# A helical minibinder against a cytochrome c domain

A binder at this site had to cover greasy side chains while also satisfying the histidines, charged groups and loop backbone that lay among them. Burying a hydrophobic surface is generally favorable, but taking water away from a polar group is costly unless a new partner replaces it. The target was a cytochrome c domain-containing protein from Pseudomonadota, and the binder was a 66-residue design with two helices. All structures and binding effects described here came from computation, with none measured in the laboratory.

Target sequence: MKFTVRPLFITFAMVSVLSACGDSLNSADANNAKAVALGEKLYAAKCAECHGKNLEGQPEWRSLKEDGTLPAPPHDDSGHTWHHDDQLLFKYTKLGGAGIAPPSFKSAMPAFGADLSDSDIWAVLSYIKSRWSPQAQARQAQLNKQP

Starting binder: PLSKEEQLRMMMEMMRQFRREMEDRYVRALRQQSAAARRQLRRETRDAMAIMADYMRDVFESLRRQ

Backbone model:
Amino acid sequence: MKFTVRPLFITFAMVSVLSACGDSLNSADANNAKAVALGEKLYAAKCAECHGKNLEGQPEWRSLKEDGTLPAPPHDDSGHTWHHDDQLLFKYTKLGGAGIAPPSFKSAMPAFGADLSDSDIWAVLSYIKSRWSPQAQARQAQLNKQP
Amino acid sequence: PLSKEEQLRMMMEMMRQFRREMEDRYVRALRQQSAAARRQLRRETRDAMAIMADYMRDVFESLRRQ
């Protein structure tokens, strides 16, 4: 009689240590309810004074001020925030206008990198995206797919 | 409030200075020895141009409505 030797399967119990702390955000996602809720609070605290509580921007936001800056534009569909990919929106928020454009470009948008973590900035952007129409969200999502 | 002429003059002066600064970036890019450094500079240039395009579009739209 020949006995077939079956291979011994050593089952390693994979102990997945799940983080007990909440995960840091590394992207903007309008469908992440926790990110949107955090983003709404941060927007109200850090952005709304200039960009408006309802994302409406400042009065006459397309008209130059005497110092050569523009007033804060809307962040809703009526502005141009959704015309840019997430990478640019993140950098602009973190570094401000002066961190993106050469010195001649007059910008009143400050750098938030000292006040907000990267995760906080992603939360703010998640909130702003959640306020866009489905059409604006879809158009902006296409920009994020381009290299 | 700024007049239409004043707004146009301020925008055109900033555009001239911005063009000179972008030309300086282009010359520096020609001196780059690294493909990674050139890709980084191209991305930074694209981002700066996107912000300027918004600025120009807003000011031109405002002048059109005046």
């Amino acid at each position: 009689m020949k006995f077939t030797v079956r291979p011994l399967f050593i089952t390693f119990a994979m102990v997945s240590v799940l983080s007990a702390c909440g995960d840091s955000l590394n992207s903007a996602d309008a469908n992440n309810a926790k990110a949107v809720a955090l983003g709404e609070k941060l927007y109200a605290a850090k952005c709304a004074e200039c960009h408006g509580k309802n994302l409406e921007g400042q009065p006459e936001w397309r008209s130059l001020k005497e110092d050569g800056t523009l007033p804060a534009p809307p962040h809703d569909d009526s502005g141009h925030t959704w015309h840019h990919d997430d990478q640019l929106l993140f950098k602009y928020t973190k570094l401000g206008g002066a961190g993106i454009a050469p010195p001649s470009f007059k910008s009143a948008m400050p750098a938030f990198g000292a006040d907000l973590s990267d995760s906080d900035i992603w939360a703010v952007l998640s909130y702003i995206k959640s306020r866009w129409s489905p059409q604006a969200q879809a158009r902006q999502a296409q920009l994020n797919k381009q290299p | 409030p700024l007049s239409k002429e004043e707004q146009l003059r301020m925008m055109m002066e900033m555009m001239r200075q911005f063009r000179r600064e972008m030309e300086d970036r282009y010359v520096r890019a020609l001196r780059q020895q690294s493909a990674a450094a050139r890709r980084q500079l191209r991305r930074e240039t694209r981002d700066a141009m996107a912000i300027m395009a918004d600025y120009m579009r807003d000011v031109f739209e405002s002048l059109r409505r005046q």

In the starting model, the binder's first helix ran past the target's Leu64 and its loop around Pro102 to Phe105. The second helix crossed the target's Leu88, Lys91, Tyr92, histidines 80 and 84, and Arg62. Each mutant was built on, and compared with, the baseline, meaning the best design up to that point. Substitutions always refer to the binder.

## The Phe105 patch and its polar border

The mutant carrying Q17G and I51L ranked better than the starting design. Leu51 lay against the target's Tyr92, Ile100 and Phe105, just as isoleucine had, and position 17 only grazed the target's Ser104 in either form. The binder's Arg25 gained a hydrogen bond to the target's Ile100 backbone, while its Phe18 lost one to Ser104. Leucine may have fitted the patch more comfortably, but neither substitution was tested alone. Both were carried into the new baseline.

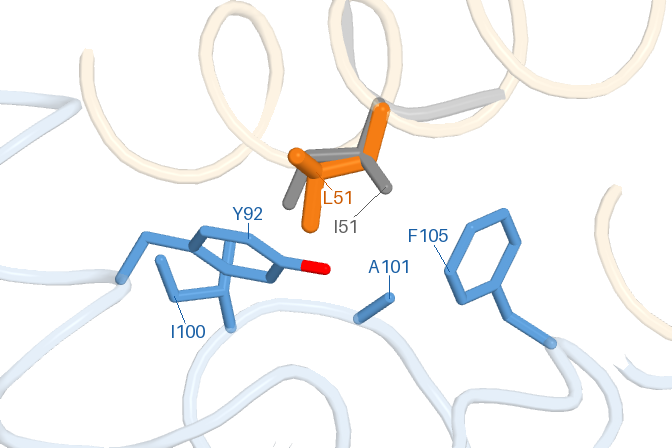
I51L beside Tyr92, Ile100, Ala101 and Phe105, with the old side chain in gray, the new one in orange and target residues in blue. In every panel, a dashed line is a polar contact in that particular model; some don't hold up in repeat predictions, and the text doesn't count them.

Combining F18Y, E21R, D54E and D58N made predicted binding far weaker, and no reliable model of the complex emerged. In the baseline, the binder's Glu21 hydrogen-bonded to the target's Ser104, Asp54 to His80 and His84, and Asp58 to His80, with a further salt bridge from Asp58 to Arg62. Reversing, lengthening and neutralizing these acids together probably disrupted that network.

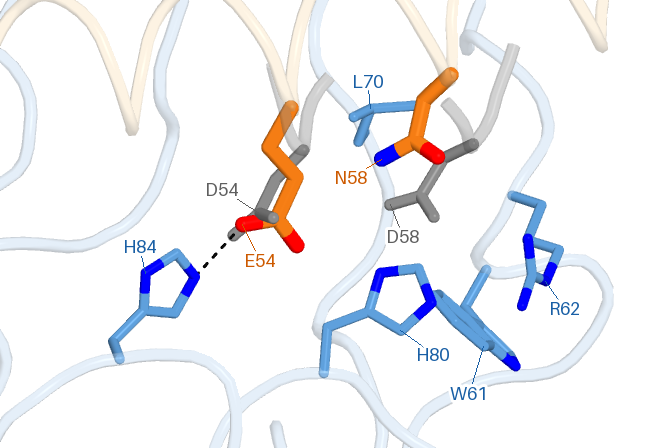
D58N and D54E near the target's Trp61, Arg62, Leu70, His80 and His84.

With M10W and Y55L, the design ranked worse. The binder's Tyr55 had spanned the target's Leu64, Leu70 and Phe105 and hydrogen-bonded to the Gly68 backbone, whereas leucine kept only Phe105. Trp10 added packing against Leu64 and Phe105, but the binder's Glu21 lost its hydrogen bonds to Ser104. The extra hydrophobic contact apparently did not repay these losses.

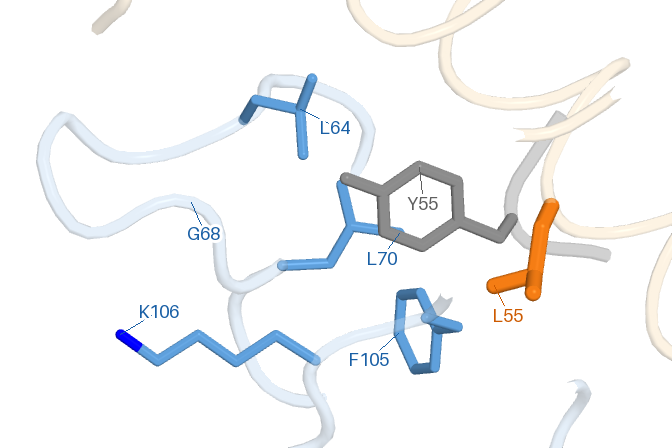
Y55L among the target's Leu64, Gly68, Leu70, Phe105 and Lys106.

R28E with R43Q left the ranking about the same. Position 28 had no lasting contact with the target as either residue. Glutamine removed the positive charge that the binder's Arg43 had held near the target's Lys91, but any relief from repulsion brought no visible benefit.

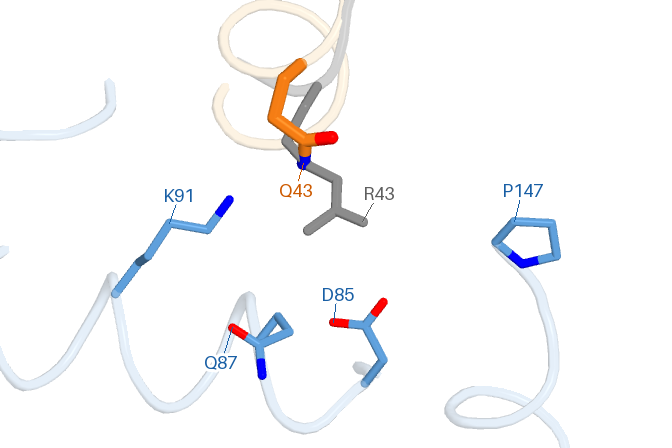
R43Q near the target's Asp85, Gln87, Lys91 and Pro147.

Pairing R43Q with Y55R also left predicted binding essentially unchanged. The binder's Arg55 still lay against the target's Leu70 and Phe105, gave up Leu64, and hydrogen-bonded to the backbone of Phe105 instead of Gly68. An aromatic ring thus seemed dispensable, perhaps because arginine also combines a nonpolar stretch with a hydrogen-bond donor.

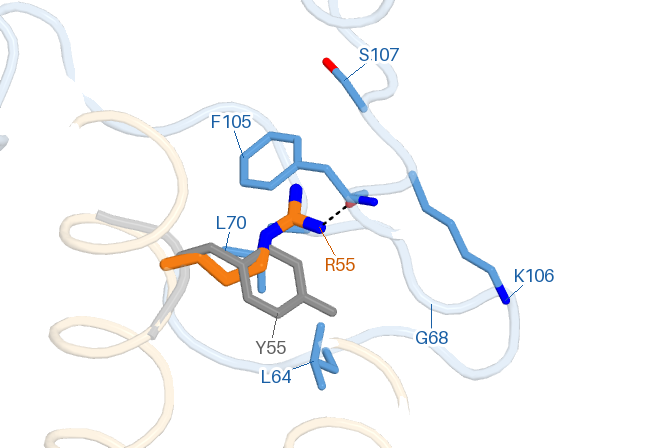
Y55R with the target's Leu64, Gly68, Leu70 and Phe105 to Ser107.

The M14G and R43I mutant ranked worse. The binder's Met14 had covered the target's Ser104, Phe105 and Lys106, while glycine only brushed Ser104. Ile43 hardly reached the target's Lys91. Losing the side chain at 14 was the likelier cause, especially as glycine also tends to destabilize helices.

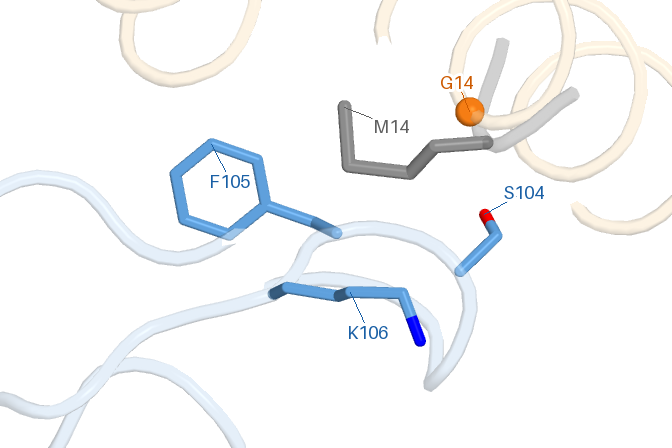
M14G opposite the target's Ser104, Phe105 and Lys106.

Predicted binding became much weaker with F18Y, R25V, A50L and D58N. The binder's Asn58 replaced the salt bridge to the target's Arg62 with a neutral hydrogen bond and lost His80 and Leu70. Tyr18 no longer packed against the target's Phe105, and Val25 lost arginine's contacts with Ile100 and Pro102, although Leu50 reached Leu88. The missing charge at 58 was a plausible contributor among several.

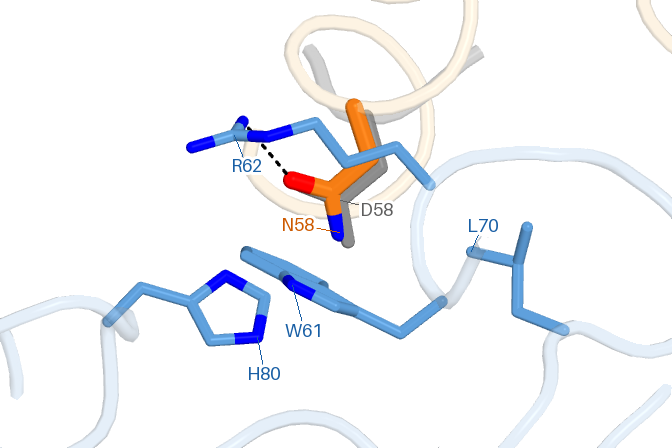
D58N beside the target's Trp61, Arg62, Leu70 and His80.

R43N together with L51F ranked level with the baseline. The binder's Phe51 kept the target's Tyr92 and Phe105 and traded Ile100 for Ala101, Pro102 and Ser107, while Asn43 made no persistent contact. The patch appeared to accept a larger hydrophobic group without rewarding it.

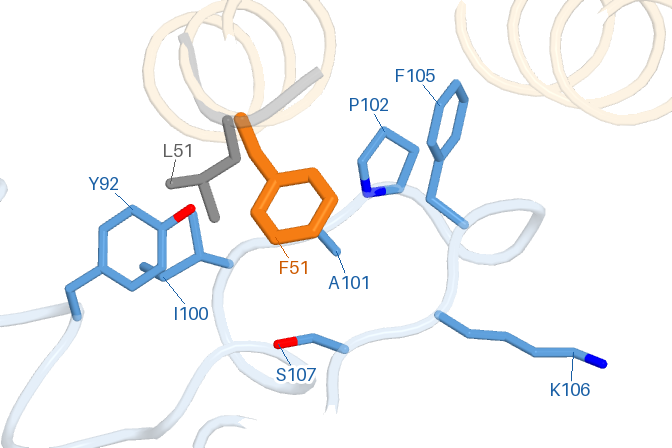
L51F against the target's Tyr92, Ile100 to Pro102, and Phe105 to Ser107.

A mutant bearing L2W, F18Y, E21R and D58P ranked far worse and could not be placed reliably on the target. It removed the acids that had engaged the target's Ser104 and Arg62, and altered residues that had packed against Leu64 and Phe105. Proline, lacking a backbone NH, may also have distorted the second helix.

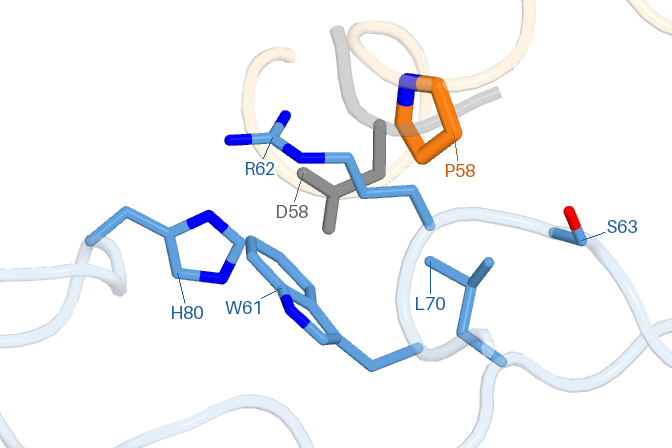
D58P near the target's Trp61, Arg62, Ser63, Leu70 and His80.

## The loop backbones and the histidine pair

The combination of Q7K, M14Q, E44Y and Y55K ranked better. The binder's Lys55 preserved packing against the target's Leu70 and Phe105 and hydrogen-bonded to the backbones of Gly68, Phe105 and Lys106. An ammonium group on a flexible stem is well suited to gathering carbonyl oxygens in this way. Where Glu44 had made no stable contact, Tyr44 lay along the target's Ile100, Ala101 and Pro102 and bonded to the Ala101 backbone.

The binder's Lys7 added a hydrogen bond to the target's Ser63, and Gln14 exchanged methionine's packing on Ser104 and Phe105 for a bond to the Gly68 backbone. The credit could not be divided among the four substitutions, and all entered the new baseline.

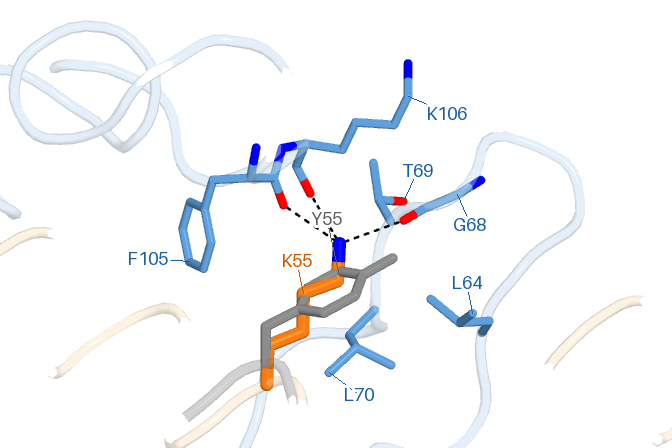
Y55K among the target's Leu64, Gly68, Thr69, Leu70, Phe105 and Lys106.

R43Q with M56K gave far weaker predicted binding and no dependable bound structure. Neither position had steadily touched the target in this baseline, so contacts did not explain the result. Since R43Q had been tolerated earlier, suspicion fell on M56K, which may have disturbed the binder's own fold.

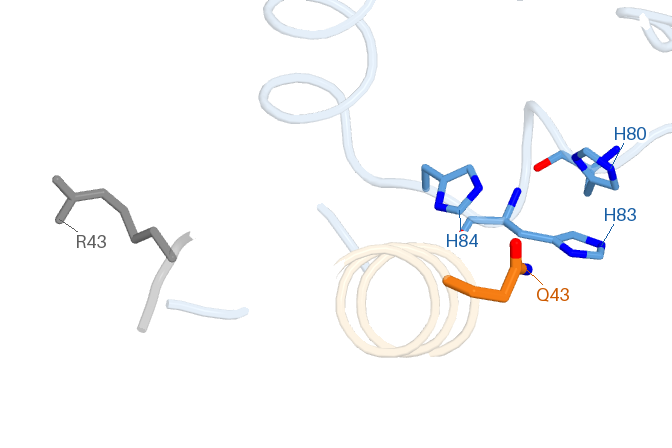
R43Q, overlaid on the earlier design's pose, with the target's His80, His83 and His84.

The design ranked much worse after L2F, E21D, D54T and K55E. The binder's Glu55 retained the packing but lost all of lysine's backbone hydrogen bonds, as expected for a carboxylate facing carbonyls. Thr54 touched the target's His80 without bonding to either histidine. By contrast, Asp21 kept its bonds to the target's Ser104 and Phe2 gained packing, which pointed toward positions 54 and 55 as the trouble.

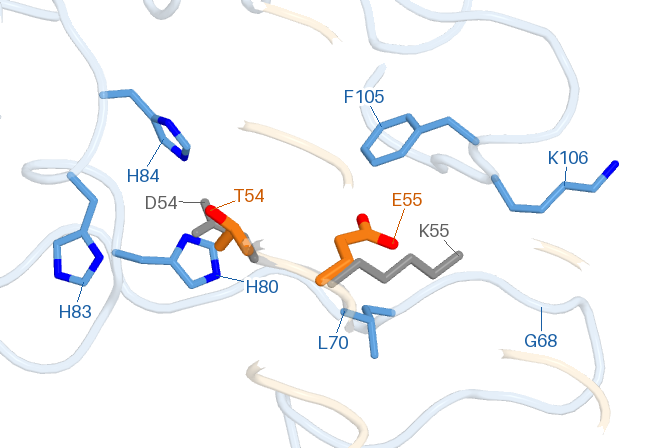
K55E and D54T near the target's Gly68, Leu70, His80, His84, Phe105 and Lys106.

Predicted binding barely moved with R43Q and S62N. The binder's Asn62 still rested against the target's Arg62 and also reached Ser63, while Gln43 skimmed Lys91. These peripheral contacts seemed to count for little.

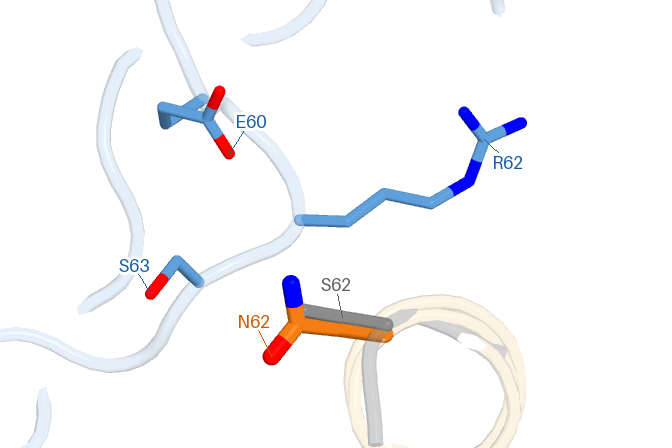
S62N beside the target's Glu60, Arg62 and Ser63.

M11Y, E21F, D47I and M52F together ranked far worse. The binder's Phe21 stayed against the target's Pro102 and Pro103 but could not reproduce glutamate's hydrogen bonds to Ser104. Ile47 likewise kept its packing but lost the salt bridge to the target's Lys91. Tyr11 and Phe52 reached nothing new. Replacing acids with hydrophobic groups probably sacrificed polar pairing for little return.

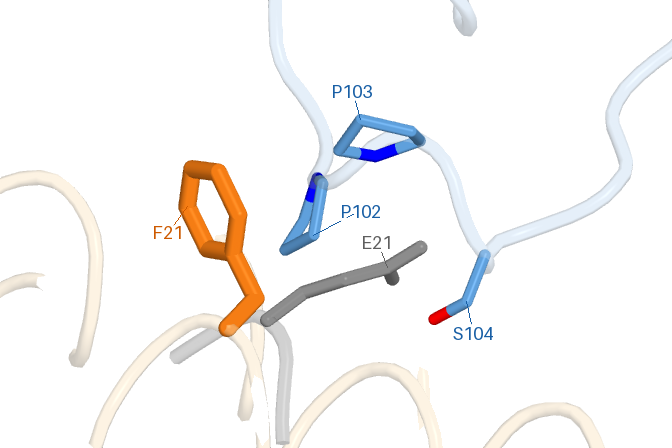
E21F next to the target's Pro102, Pro103 and Ser104.

## The hydrophobic center and the Arg62 edge

Introducing Y44R and L51N sharply weakened predicted binding, leaving no trustworthy model of the complex. The binder's Leu51 had nestled among the target's Leu88, Tyr92, Ile100 and Phe105, where an amide would be costly to bury. Losing Tyr44's ring from the target's Ile100 to Pro102 stretch may have compounded the damage.

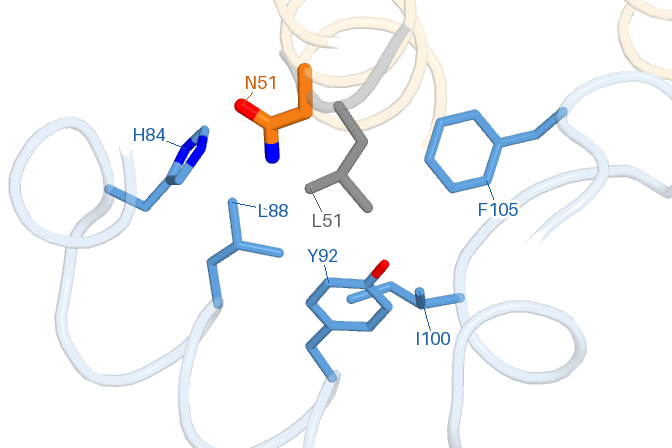
L51N, overlaid on the earlier design's pose, with the target's His84, Leu88, Tyr92, Ile100 and Phe105.

The M11E and D54A mutant ranked far below the baseline, with its binding mode unresolved. The binder's Met11 had scarcely met the target's Leu64, whereas Asp54 had hydrogen-bonded to His80 and His84. Alanine cannot make those bonds, so D54A was the stronger suspect, though the new charge at 11 could not be excluded.

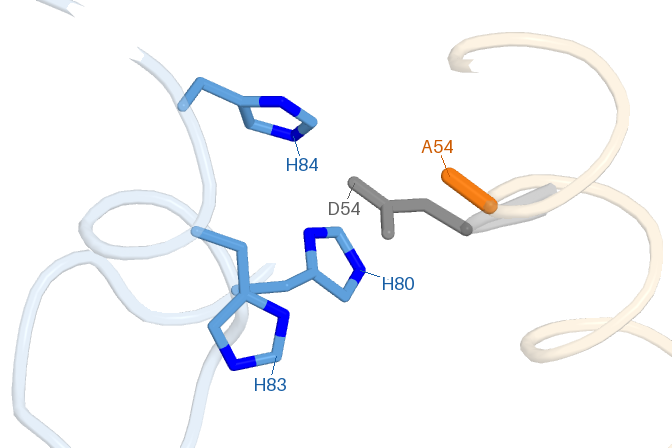
D54A, overlaid on the earlier design's pose, with the target's His80, His83 and His84.

For R46P, M52F, V59D and E61R, predicted binding was far weaker and the placement uncertain. The binder's Val59 had packed against the target's Leu64 and Leu70, poor neighbors for a carboxylate, and its Met52 against Phe105. E61R put a positive charge where glutamate had met the target's Arg62, and proline at 46 risked breaking the helix. Any of these could have contributed.

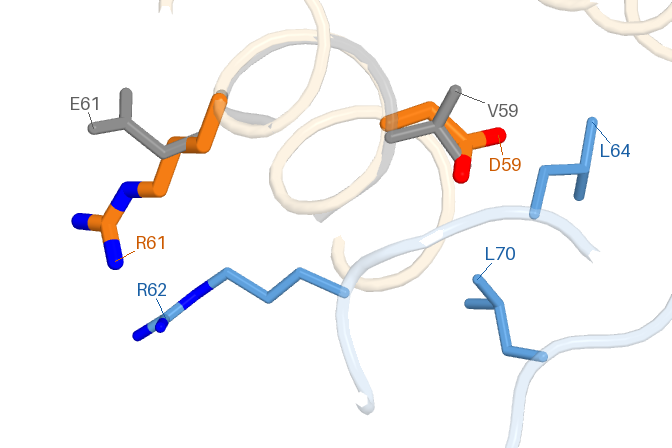
V59D and E61R near the target's Arg62, Leu64 and Leu70.

M11L with Q40E ranked no differently to speak of. Position 11 remained at the fringe of the target's Leu64, and position 40 stayed clear of the interface. The binder's Lys55 lost its bond to the target's Gly68 and Val59 its contact with Leu70, without evident cost.

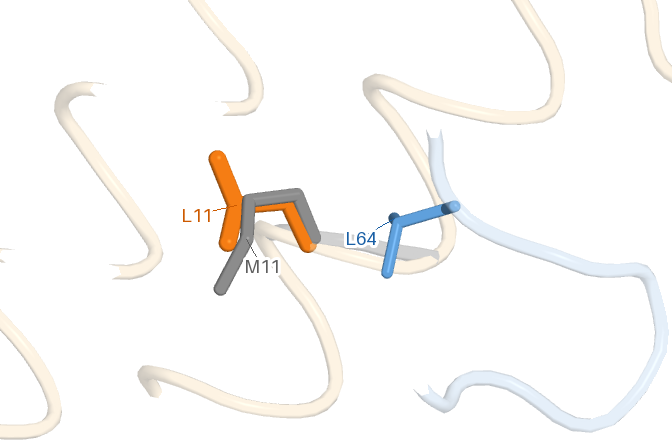
M11L beside the target's Leu64.

The set D47L, A50Q, L51D and D58E ranked far worse and yielded no convincing complex. L51D put a charge at the position facing the target's hydrophobic patch, while D47L removed the partner of Lys91. D58E kept the charge but lengthened a side chain that had fitted between the target's Arg62 and His80. Burying aspartate was probably costly, although the effects could not be separated.

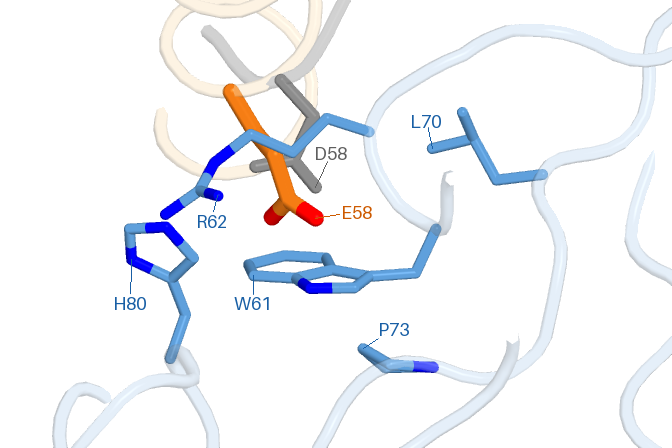
D58E near the target's Trp61, Arg62, Leu70, Pro73 and His80.

## The whole interface

The best design carried Q7K, M14Q, Q17G, E44Y, I51L and Y55K. It ranked better than the start, and its interface was modelled with confidence.

Final binder: PLSKEEKLRMMMEQMRGFRREMEDRYVRALRQQSAAARRQLRRYTRDAMALMADKMRDVFESLRRQ

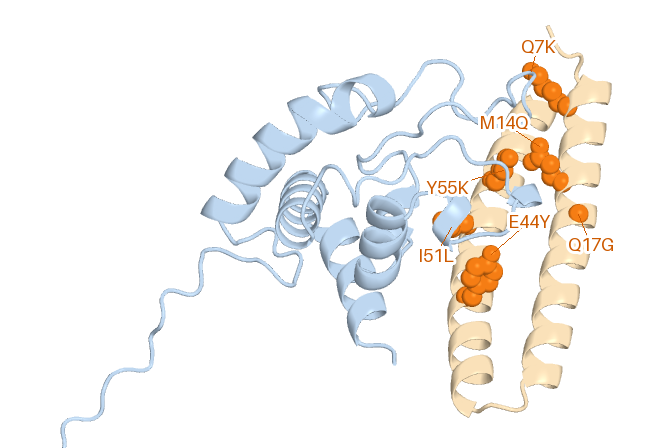
The final complex, with the target in pale blue, the binder in pale orange and side chains that differ from the start as orange spheres.

The predictions favored a hydrophobic center bordered by well-matched polar groups. Binder position 51 suited leucine or phenylalanine against the target's Tyr92 and Phe105, with Met52 and Val59 extending the nonpolar surface. Position 55 suited a long side chain that could pack and donate hydrogen bonds to the target's backbone, with lysine in the best design. Tyr44 covered the target's Ile100 to Pro102, and position 14 fared better with methionine or glutamine than with glycine.

The binder's acids appeared worth preserving: Glu21 for the target's Ser104, Asp47 for Lys91, Asp54 for the histidine pair, and Asp58 for Arg62 and His80. Because substitutions came in groups, these assignments remained inferences. Binder positions 28, 40, 43 and 62 offered little leverage. The predictions argued against altering those acids, placing polar groups at 51, putting negative charge at 55 or 59, inserting proline into the second helix, or assuming that a residue away from the target, such as Met56, was free to change.